# Editing a nanobody against a CheW-like domain

The binder covers a mostly strand-built surface of a CheW-like domain-containing protein from Eubacteriales. Aliphatic side chains lie there beside a histidine and a short helix, with several acidic residues around them.

Target sequence: MNSFENAVNATYLIVRCGKQRYGIPLKNVVHVIPVQKIRKAPELPAYVLGKTIHEGASVPVIDLRLRMNVEAAPFDDDTCIVILHVQGENAGLLVDSSEDIRELTKKDKGPEEVSGSGLILCNYLKEGVEIAVLDVKKAIEM

Starting nanobody: DVQLQESGGGLVQAGGSLRLSCAASGSISRFLMLGWWRQAPGKEREFVARIFTLKKIKLADSVKGRFTISIDSAENTLALQMNRLKPEDTAVYYCFAINQREYWGQGTQVTVSS

Predicted complex (target, then binder):
Amino acid sequence: MNSFENAVNATYLIVRCGKQRYGIPLKNVVHVIPVQKIRKAPELPAYVLGKTIHEGASVPVIDLRLRMNVEAAPFDDDTCIVILHVQGENAGLLVDSSEDIRELTKKDKGPEEVSGSGLILCNYLKEGVEIAVLDVKKAIEM
Amino acid sequence: DVQLQESGGGLVQAGGSLRLSCAASGSISRFLMLGWWRQAPGKEREFVARIFTLKKIKLADSVKGRFTISIDSAENTLALQMNRLKPEDTAVYYCFAINQREYWGQGTQVTVSS
């Protein structure tokens, strides 16, 4: 899953936290929903907001802004939860917005690789926009 | 297992209007992207319009100001309202939807006569 070749040939949901764009492999995306009730779970790491109900099941909600140590602005109309399915488990990623679906290939590779906090597999530059591909399994670890 | 079915195509005079509908077998709120492509005889398919996450709309430059894409939640359908039609709008129009997979309808013919 984490090899550079897998990231190069995949289709991605593009999300934003602060000024940063991230790519989430589309194969892991179950749904994008607006922010809804989150039951706090203070025993979990600070970047976990709590749990929410999605289609009858309790799923943890990870605040990607906090996970990546970027600015966590107040929620607005664009704030959303990306419901993921990774290796048999469901989790939500809270992001500032979901923006597009893009195919990213070798021709889109950015000029430098970024190794941000170990949660980034690779970087792309497409049409002037930098996109950092998330390691979604590591991003949702608690 | 998702099926898309277009309707509303037909023959219309230049300057006229037509409304296409696309019915989905599952809830349209589950798709990340819904939209329309078209293919004229002897040409490649071209993008027409799409809605991303039920709210962010993009239209091709060639149809801006004339076409409107929308969701009818009550009917669980995607619609394309086509106004001020031109002969160059003549094509087979395809509905598409994307979640973890891509889905395409069978297409509906739109013919605009001069």

Residues are numbered sequentially along each chain, not by an antibody scheme. All structures and effects described here are model predictions, plausible but untested by experiment. Each variant is built on and compared with the incumbent, the best design so far. Edits always refer to the binder, and the target's residues are marked as such.

## S29H/L32D/F52R/Q100W

In CDR1, S29 makes a backbone hydrogen bond to target H31, and L32 rests on target L26, V29, V32 and I101. F52 in CDR2 covers target L13 and S98 to I101, while Q100 in CDR3 bonds to the backbone of target K27 and V29. The predicted effect is strongly negative, and no reliable pose emerges. Placing two charges against largely nonpolar surface is a plausible cause, though the four edits cannot be separated.

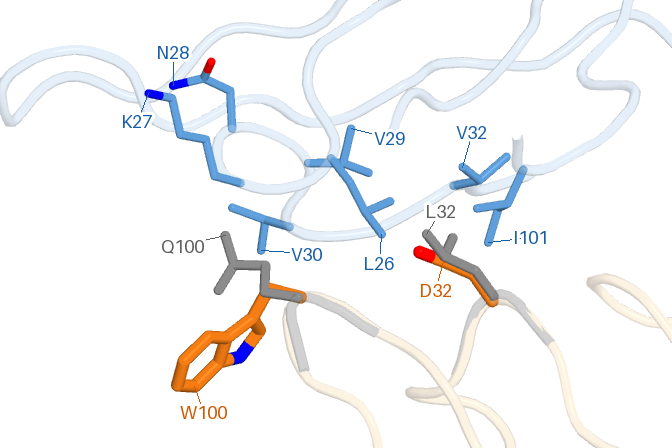
Q100W and L32D laid onto the earlier pose near target K27, V29 and V32, with old side chains gray, new ones orange and target residues blue. Dashes in these pictures mark polar contacts in a single prediction; a bond that most other predictions lack is treated as absent in the text.

## F31L/N99Q

F31 in CDR1 has no lasting target contact, and N99 in CDR3 only grazes target L26. The pair is predicted to be advantageous and becomes the incumbent. L31 also stays off the target, the longer Q99 additionally brushes target V30, and L32 loses target L26. These small changes do not explain the gain.

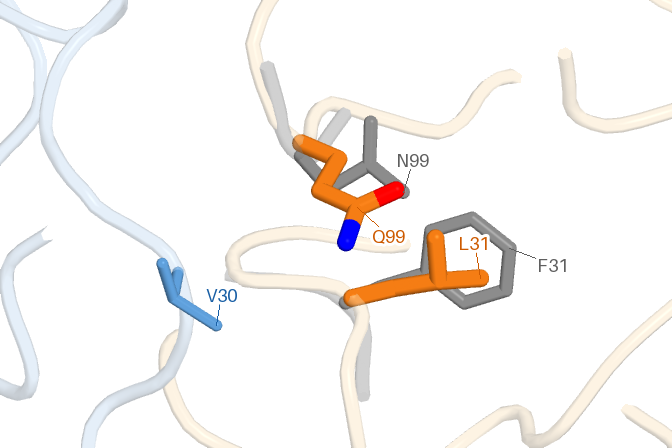
N99Q and F31L, with target V30.

## S29D/L32D

S29 holds its backbone bond to target H31, and L32 now lies against target V29, V32 and I101. Two aspartates here are predicted to weaken binding greatly. D29 makes no stable contact, and D32 trades the aliphatic patch for packing and a hydrogen bond with target H31. Q100 also loses both backbone bonds. A carboxylate probably suits this patch poorly, because nonpolar neighbours cannot replace the water it sheds.

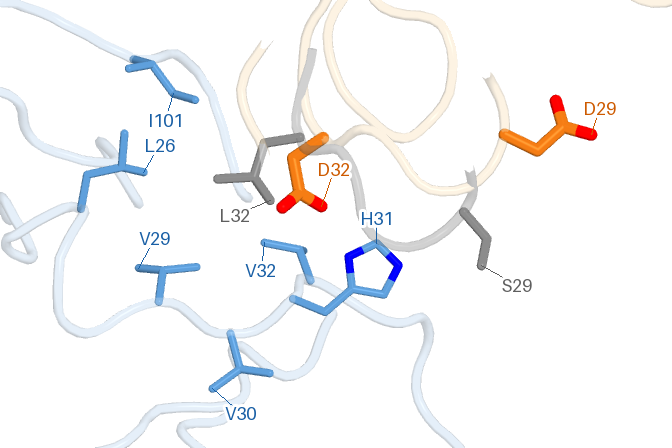
L32D and S29D, with target V29, H31, V32 and I101.

## L32F/K55H/K56R/Q99L

L32 sits on the aliphatic patch, and Q99 skims target L26 and V30. In CDR2, K55 bonds to the backbone of target D77, and K56 to target S97 and the backbone of target S98. The combination is predicted to be severely damaging. The model cannot place the binder reliably, so added bulk at 32 and disturbed lysine bonds both remain possible causes.

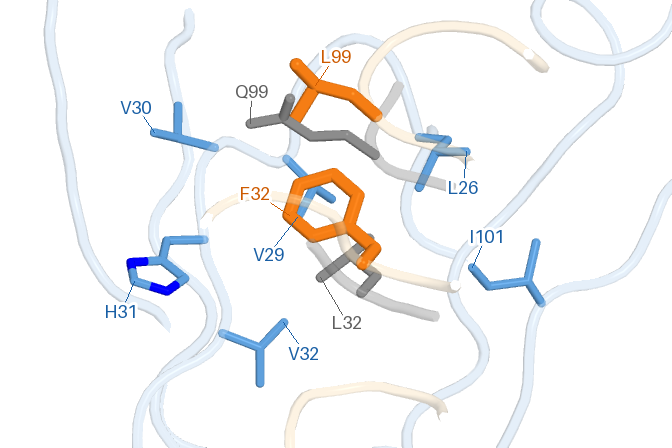
L32F and Q99L, with target L26, V29, V30 and V32.

## F52W/T53V

F52 spans target L13 and S98 to I101, and its neighbour T53 leans on target V32. These edits are predicted to destabilize the complex substantially. V53 keeps its partner, but W52 loses target S98, and the bonds from K55 to target D77 and K56 to target S97 disappear. Salt bridges from R50 to target D100 and K56 to target D78 do not compensate. The larger indole may unseat CDR2.

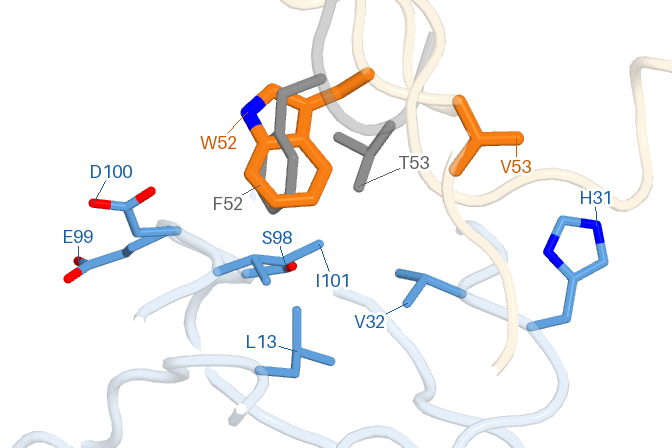
F52W and T53V, with target L13, V32 and S98 to I101.

## L32F/I98Q

L32 and the CDR3 residue I98 both press on target I101, with L32 also reaching target V29 and V32. The predicted effect is negative. Yet F32 spreads further, adding target L26, V30 and H31, and Q98 keeps target I101 while adding target L26. Wider contact need not mean better fit: the ring may crowd the site, or the polar amide may sit badly among aliphatic groups.

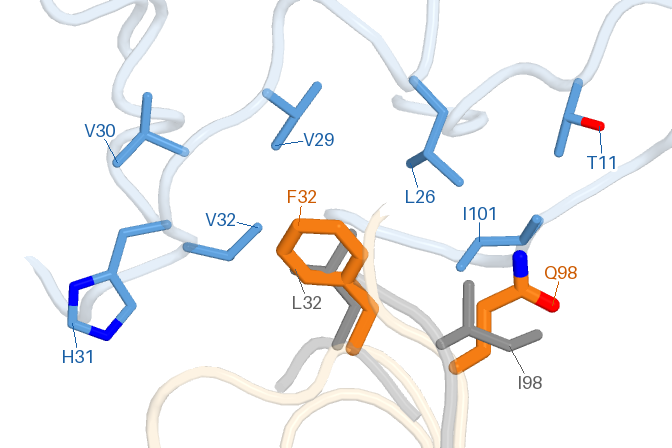
L32F and I98Q, with target L26, V29 to V32 and I101.

## S29Y/R30S/L32F/Q99K

R30 lies against target H31 and forms a salt bridge with target E55. It is flanked by the S29 backbone bond and L32 on the aliphatic patch, while Q99 has only glancing contacts. Binding is predicted to weaken sharply, with no dependable pose. Serine cannot supply the salt bridge, and two new aromatic rings may be too much for CDR1.

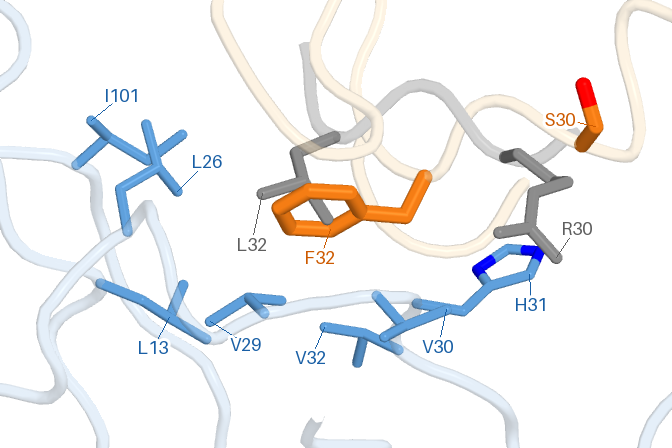
L32F and R30S, with target V29 to V32 and I101.

## R30P/F52L/T53K/I98V

R30 pairs with target E55, F52 covers target L13 and S98 to I101, T53 meets target V32, and I98 meets target I101. The set is predicted to be damaging. The binder shifts, P30 merely brushes target H31, and L52 retains only target E99 to I101, although K53 and V98 keep their partners. R50 gains bonds to target E99 and D100, but the S29 and K55 hydrogen bonds go. Losing the arginine and stiffening CDR1 with proline may contribute.

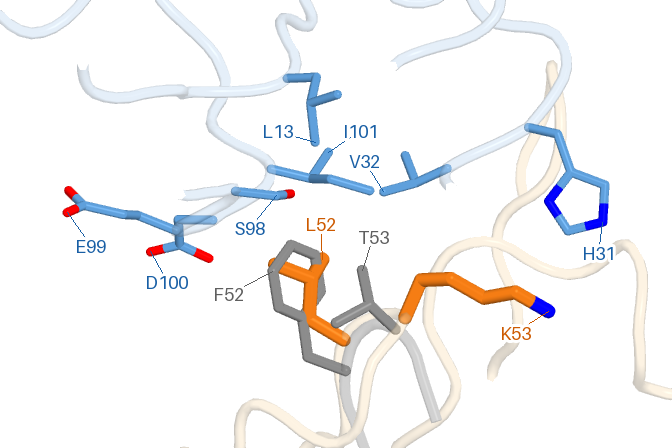
F52L and T53K, with target L13, V32 and E99 to I101.

## L32Y/F52N/I98A/R101W

L32, F52 and I98 converge on target I101, whereas R101 in CDR3 has no regular partner. A large destabilization of the complex is predicted. In a shifted pose, Y32 lies along target L26 and V29 to V32, N52 disengages, A98 scarcely reaches target I101, and W101 grazes target L26. Stripping the nonpolar cover from target I101 is a likely reason.

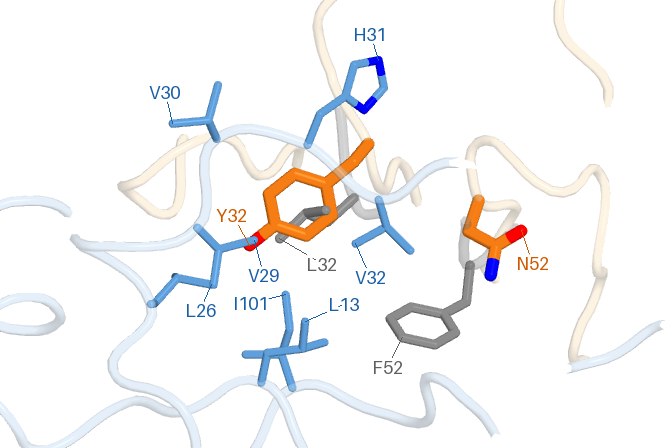
L32Y and F52N, with target L13, L26, V29 to V32 and I101.

## S29N/F52R/T53V/K55T

S29 and K55 bond to target H31 and D77 respectively, while F52 and T53 cover the surface around target L13 and V32. The variant is predicted to be highly damaging and yields no credible pose. Arginine at 52 could in principle pair with target E99 or D100, but it probably replaces the ring's nonpolar packing poorly. Threonine may also be too short to reach as K55 does.

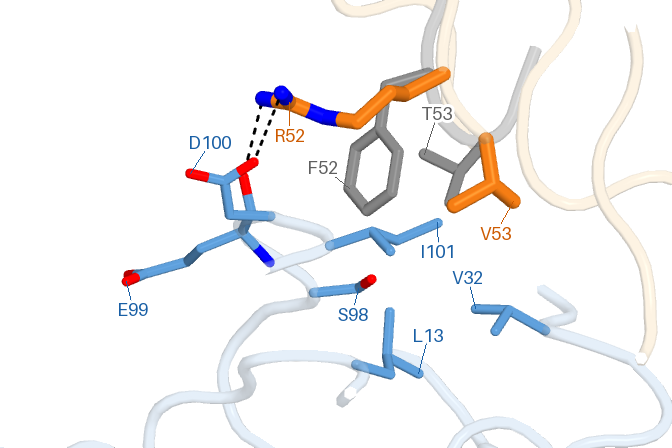
F52R and T53V, with target L13, V32 and S98 to I101.

## L32Y/F52Q/K56H/Q100D

L32 and F52 supply nonpolar packing, K56 bonds to target S97 and S98, and Q100 to the backbone of target K27 and V29. The predicted effect is again strongly negative, and the binder's placement is unresolved. Aspartate lacks glutamine's reach and its hydrogen-bond donor, which may compound the loss of a hydrophobic residue at 52.

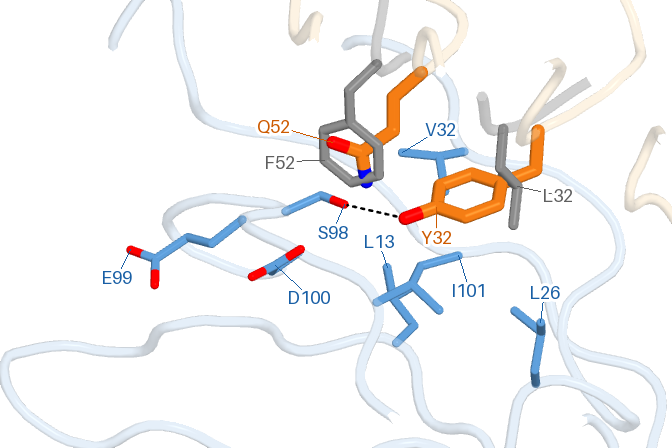
L32Y and F52Q, with target L13, V32 and S98 to I101.

## S29A/R30D/L32F/T53D

S29 and R30 engage target H31, R30 also pairs with target E55, and L32 and T53 share target V32. These edits are predicted to weaken binding drastically, leaving no trustworthy pose. In the incumbent's arrangement, D30 would bring a like charge toward target E55 and D53 a charge against a valine, either of which could be costly.

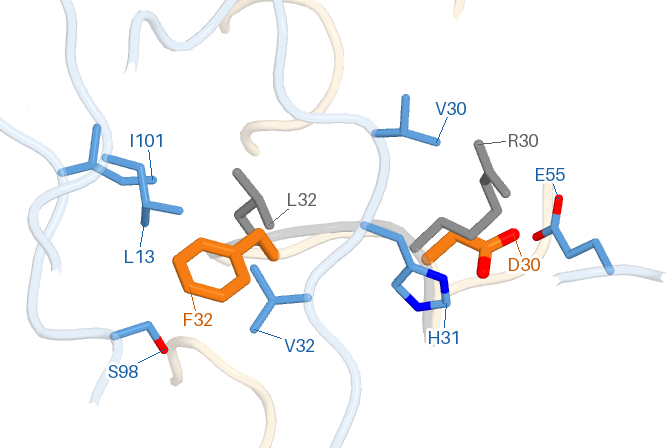
L32F and R30D laid onto the earlier pose, with target H31, V32, E55 and I101.

## S29H/R30Q/L32F/F52S

S29 and R30 hold target H31, with R30 also bridging to target E55, while L32 and F52 meet over target I101. The complex is predicted to be greatly destabilized. The binder moves, H29 and Q30 only skim target H31, and S52 has no persistent contact. F32 reaches target L13, formerly covered by F52, but apparently cannot make up for the lost packing and polar bonds.

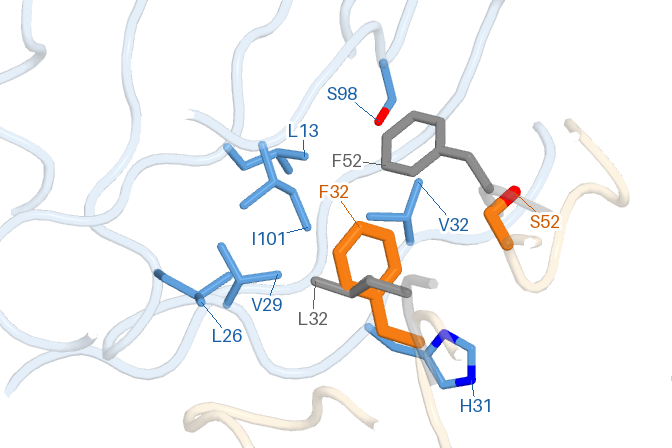
L32F and F52S, with target L13, H31, V32 and I101.

## S29T/F52A/K55Y/K56H

S29 bonds to target H31, F52 covers target L13 and S98 to I101, and the two lysines bond to target D77, S97 and S98. The predicted effect is negative by a wide margin. T29 and H56 preserve their predecessors' hydrogen bonds, but A52 only grazes target E99 and Y55 makes loose contacts around target D77. The pose shifts, and Q100 releases target K27. Alanine is probably too small to fill the site at 52.

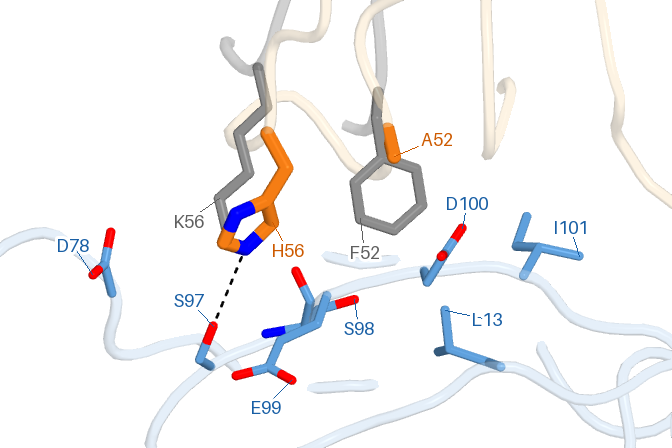
K56H and F52A, with target L13 and S97 to I101.

## M33E/F52L/T53A/L54G

M33 in CDR1 and F52 both touch target I101, F52 extending over target L13 and S98 to D100. T53 rests on target V32, and L54 has no settled contact. The variant is predicted to strengthen binding and replaces the incumbent.

L52 keeps all the phenylalanine's partners, and A53 still meets target V32. R50 gains a salt bridge with target D100 and a bond to the backbone of target E99. However, E33 sits near the like charge of target D100, K56 loses its bond to target S98, and L32 leaves target V32 and I101 while gaining target H31. Smaller side chains and a flexible G54 may help CDR2 settle. Both F52L and the R50 contacts also appear in an earlier unfavorable variant, so neither guarantees a gain.

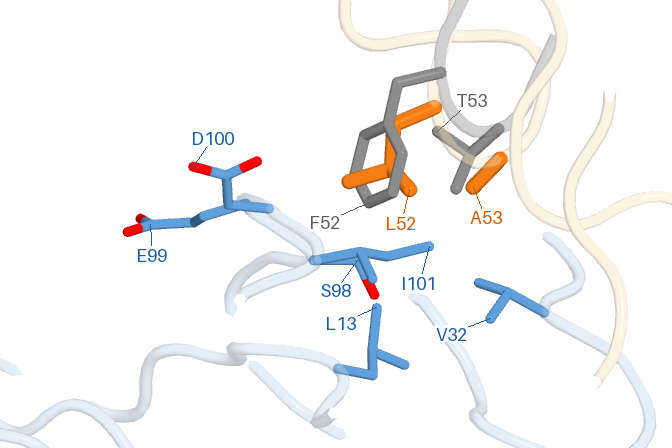
F52L and T53A, with target L13, V32 and S98 to I101.

## I28L/S29G

I28 in CDR1 makes no sustained target contact, and S29 bonds through its backbone to target H31. The pair is predicted to be tolerated, with essentially no change, and the incumbent stays. L28 remains off the target, G29 keeps the bond, which needs no side chain, and R30 and Q99 gain bonds to the backbone of target V30.

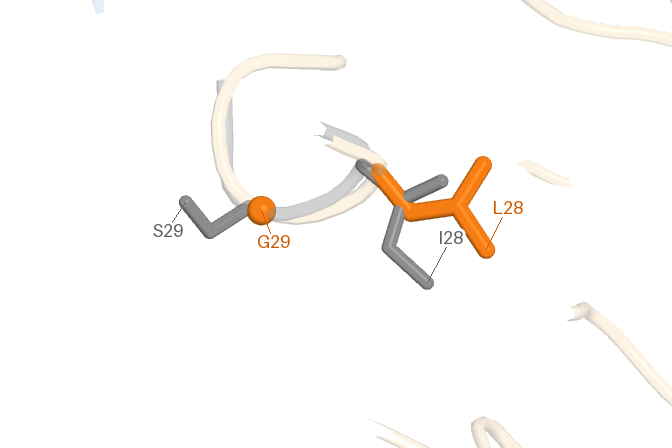
S29G and I28L, with no target residue close enough to be drawn.

## I28L/L32T/L34V/R101D

L32 now rests on target L26, V29 and H31, while I28, L34 and R101 have no consistent target contact. The predicted effect is positive, and the edits are kept. T32 gives up those partners to pack on target I101, and R30 gains a bond to the backbone of target V30. The other new residues stay off the target. A compact, uncharged threonine may fit better, but indirect effects of the accompanying edits cannot be excluded.

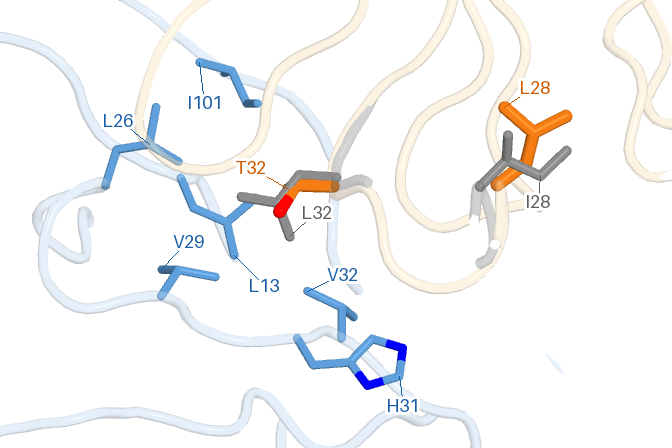
L32T and I28L, with target L26, V29, H31 and I101.

## What the target favors

The best design combines F31L/N99Q, M33E/F52L/T53A/L54G and I28L/L32T/L34V/R101D. It is predicted to be far more favorable than the starting nanobody, and its interface is modelled with confidence.

Final sequence: DVQLQESGGGLVQAGGSLRLSCAASGSLSRLTEVGWWRQAPGKEREFVARILAGKKIKLADSVKGRFTISIDSAENTLALQMNRLKPEDTAVYYCFAIQQDEYWGQGTQVTVSS

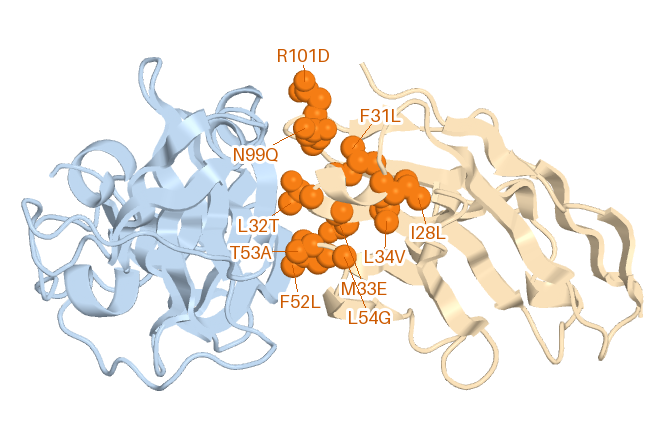
The final complex, with the target pale blue, the binder pale orange and side chains that differ from the start as orange spheres.

The predictions favor modest, uncharged side chains around target L13, V32 and I101. Binder position 52 suits leucine or phenylalanine, 32 threonine or leucine, and 53 alanine or threonine, with I98 completing the cover of target I101.

Around this centre, the favored designs keep long polar side chains: R30 for target E55, R50 for target E99 and D100, K55 and K56 for target D77, D78 and S97, and Q100 for the backbone of target K27 and V29. Position 29 bonds to target H31 through its backbone and accepts serine or glycine. E33 is carried along, with no evidence that its charge near target D100 helps.

The predictions argue against aromatic or acidic residues at 32, against tiny, polar or charged residues or tryptophan at 52, and against removing R30. Because every variant combines edits, these preferences are inferred from recurring patterns, and they point to close fit as more valuable than broad contact.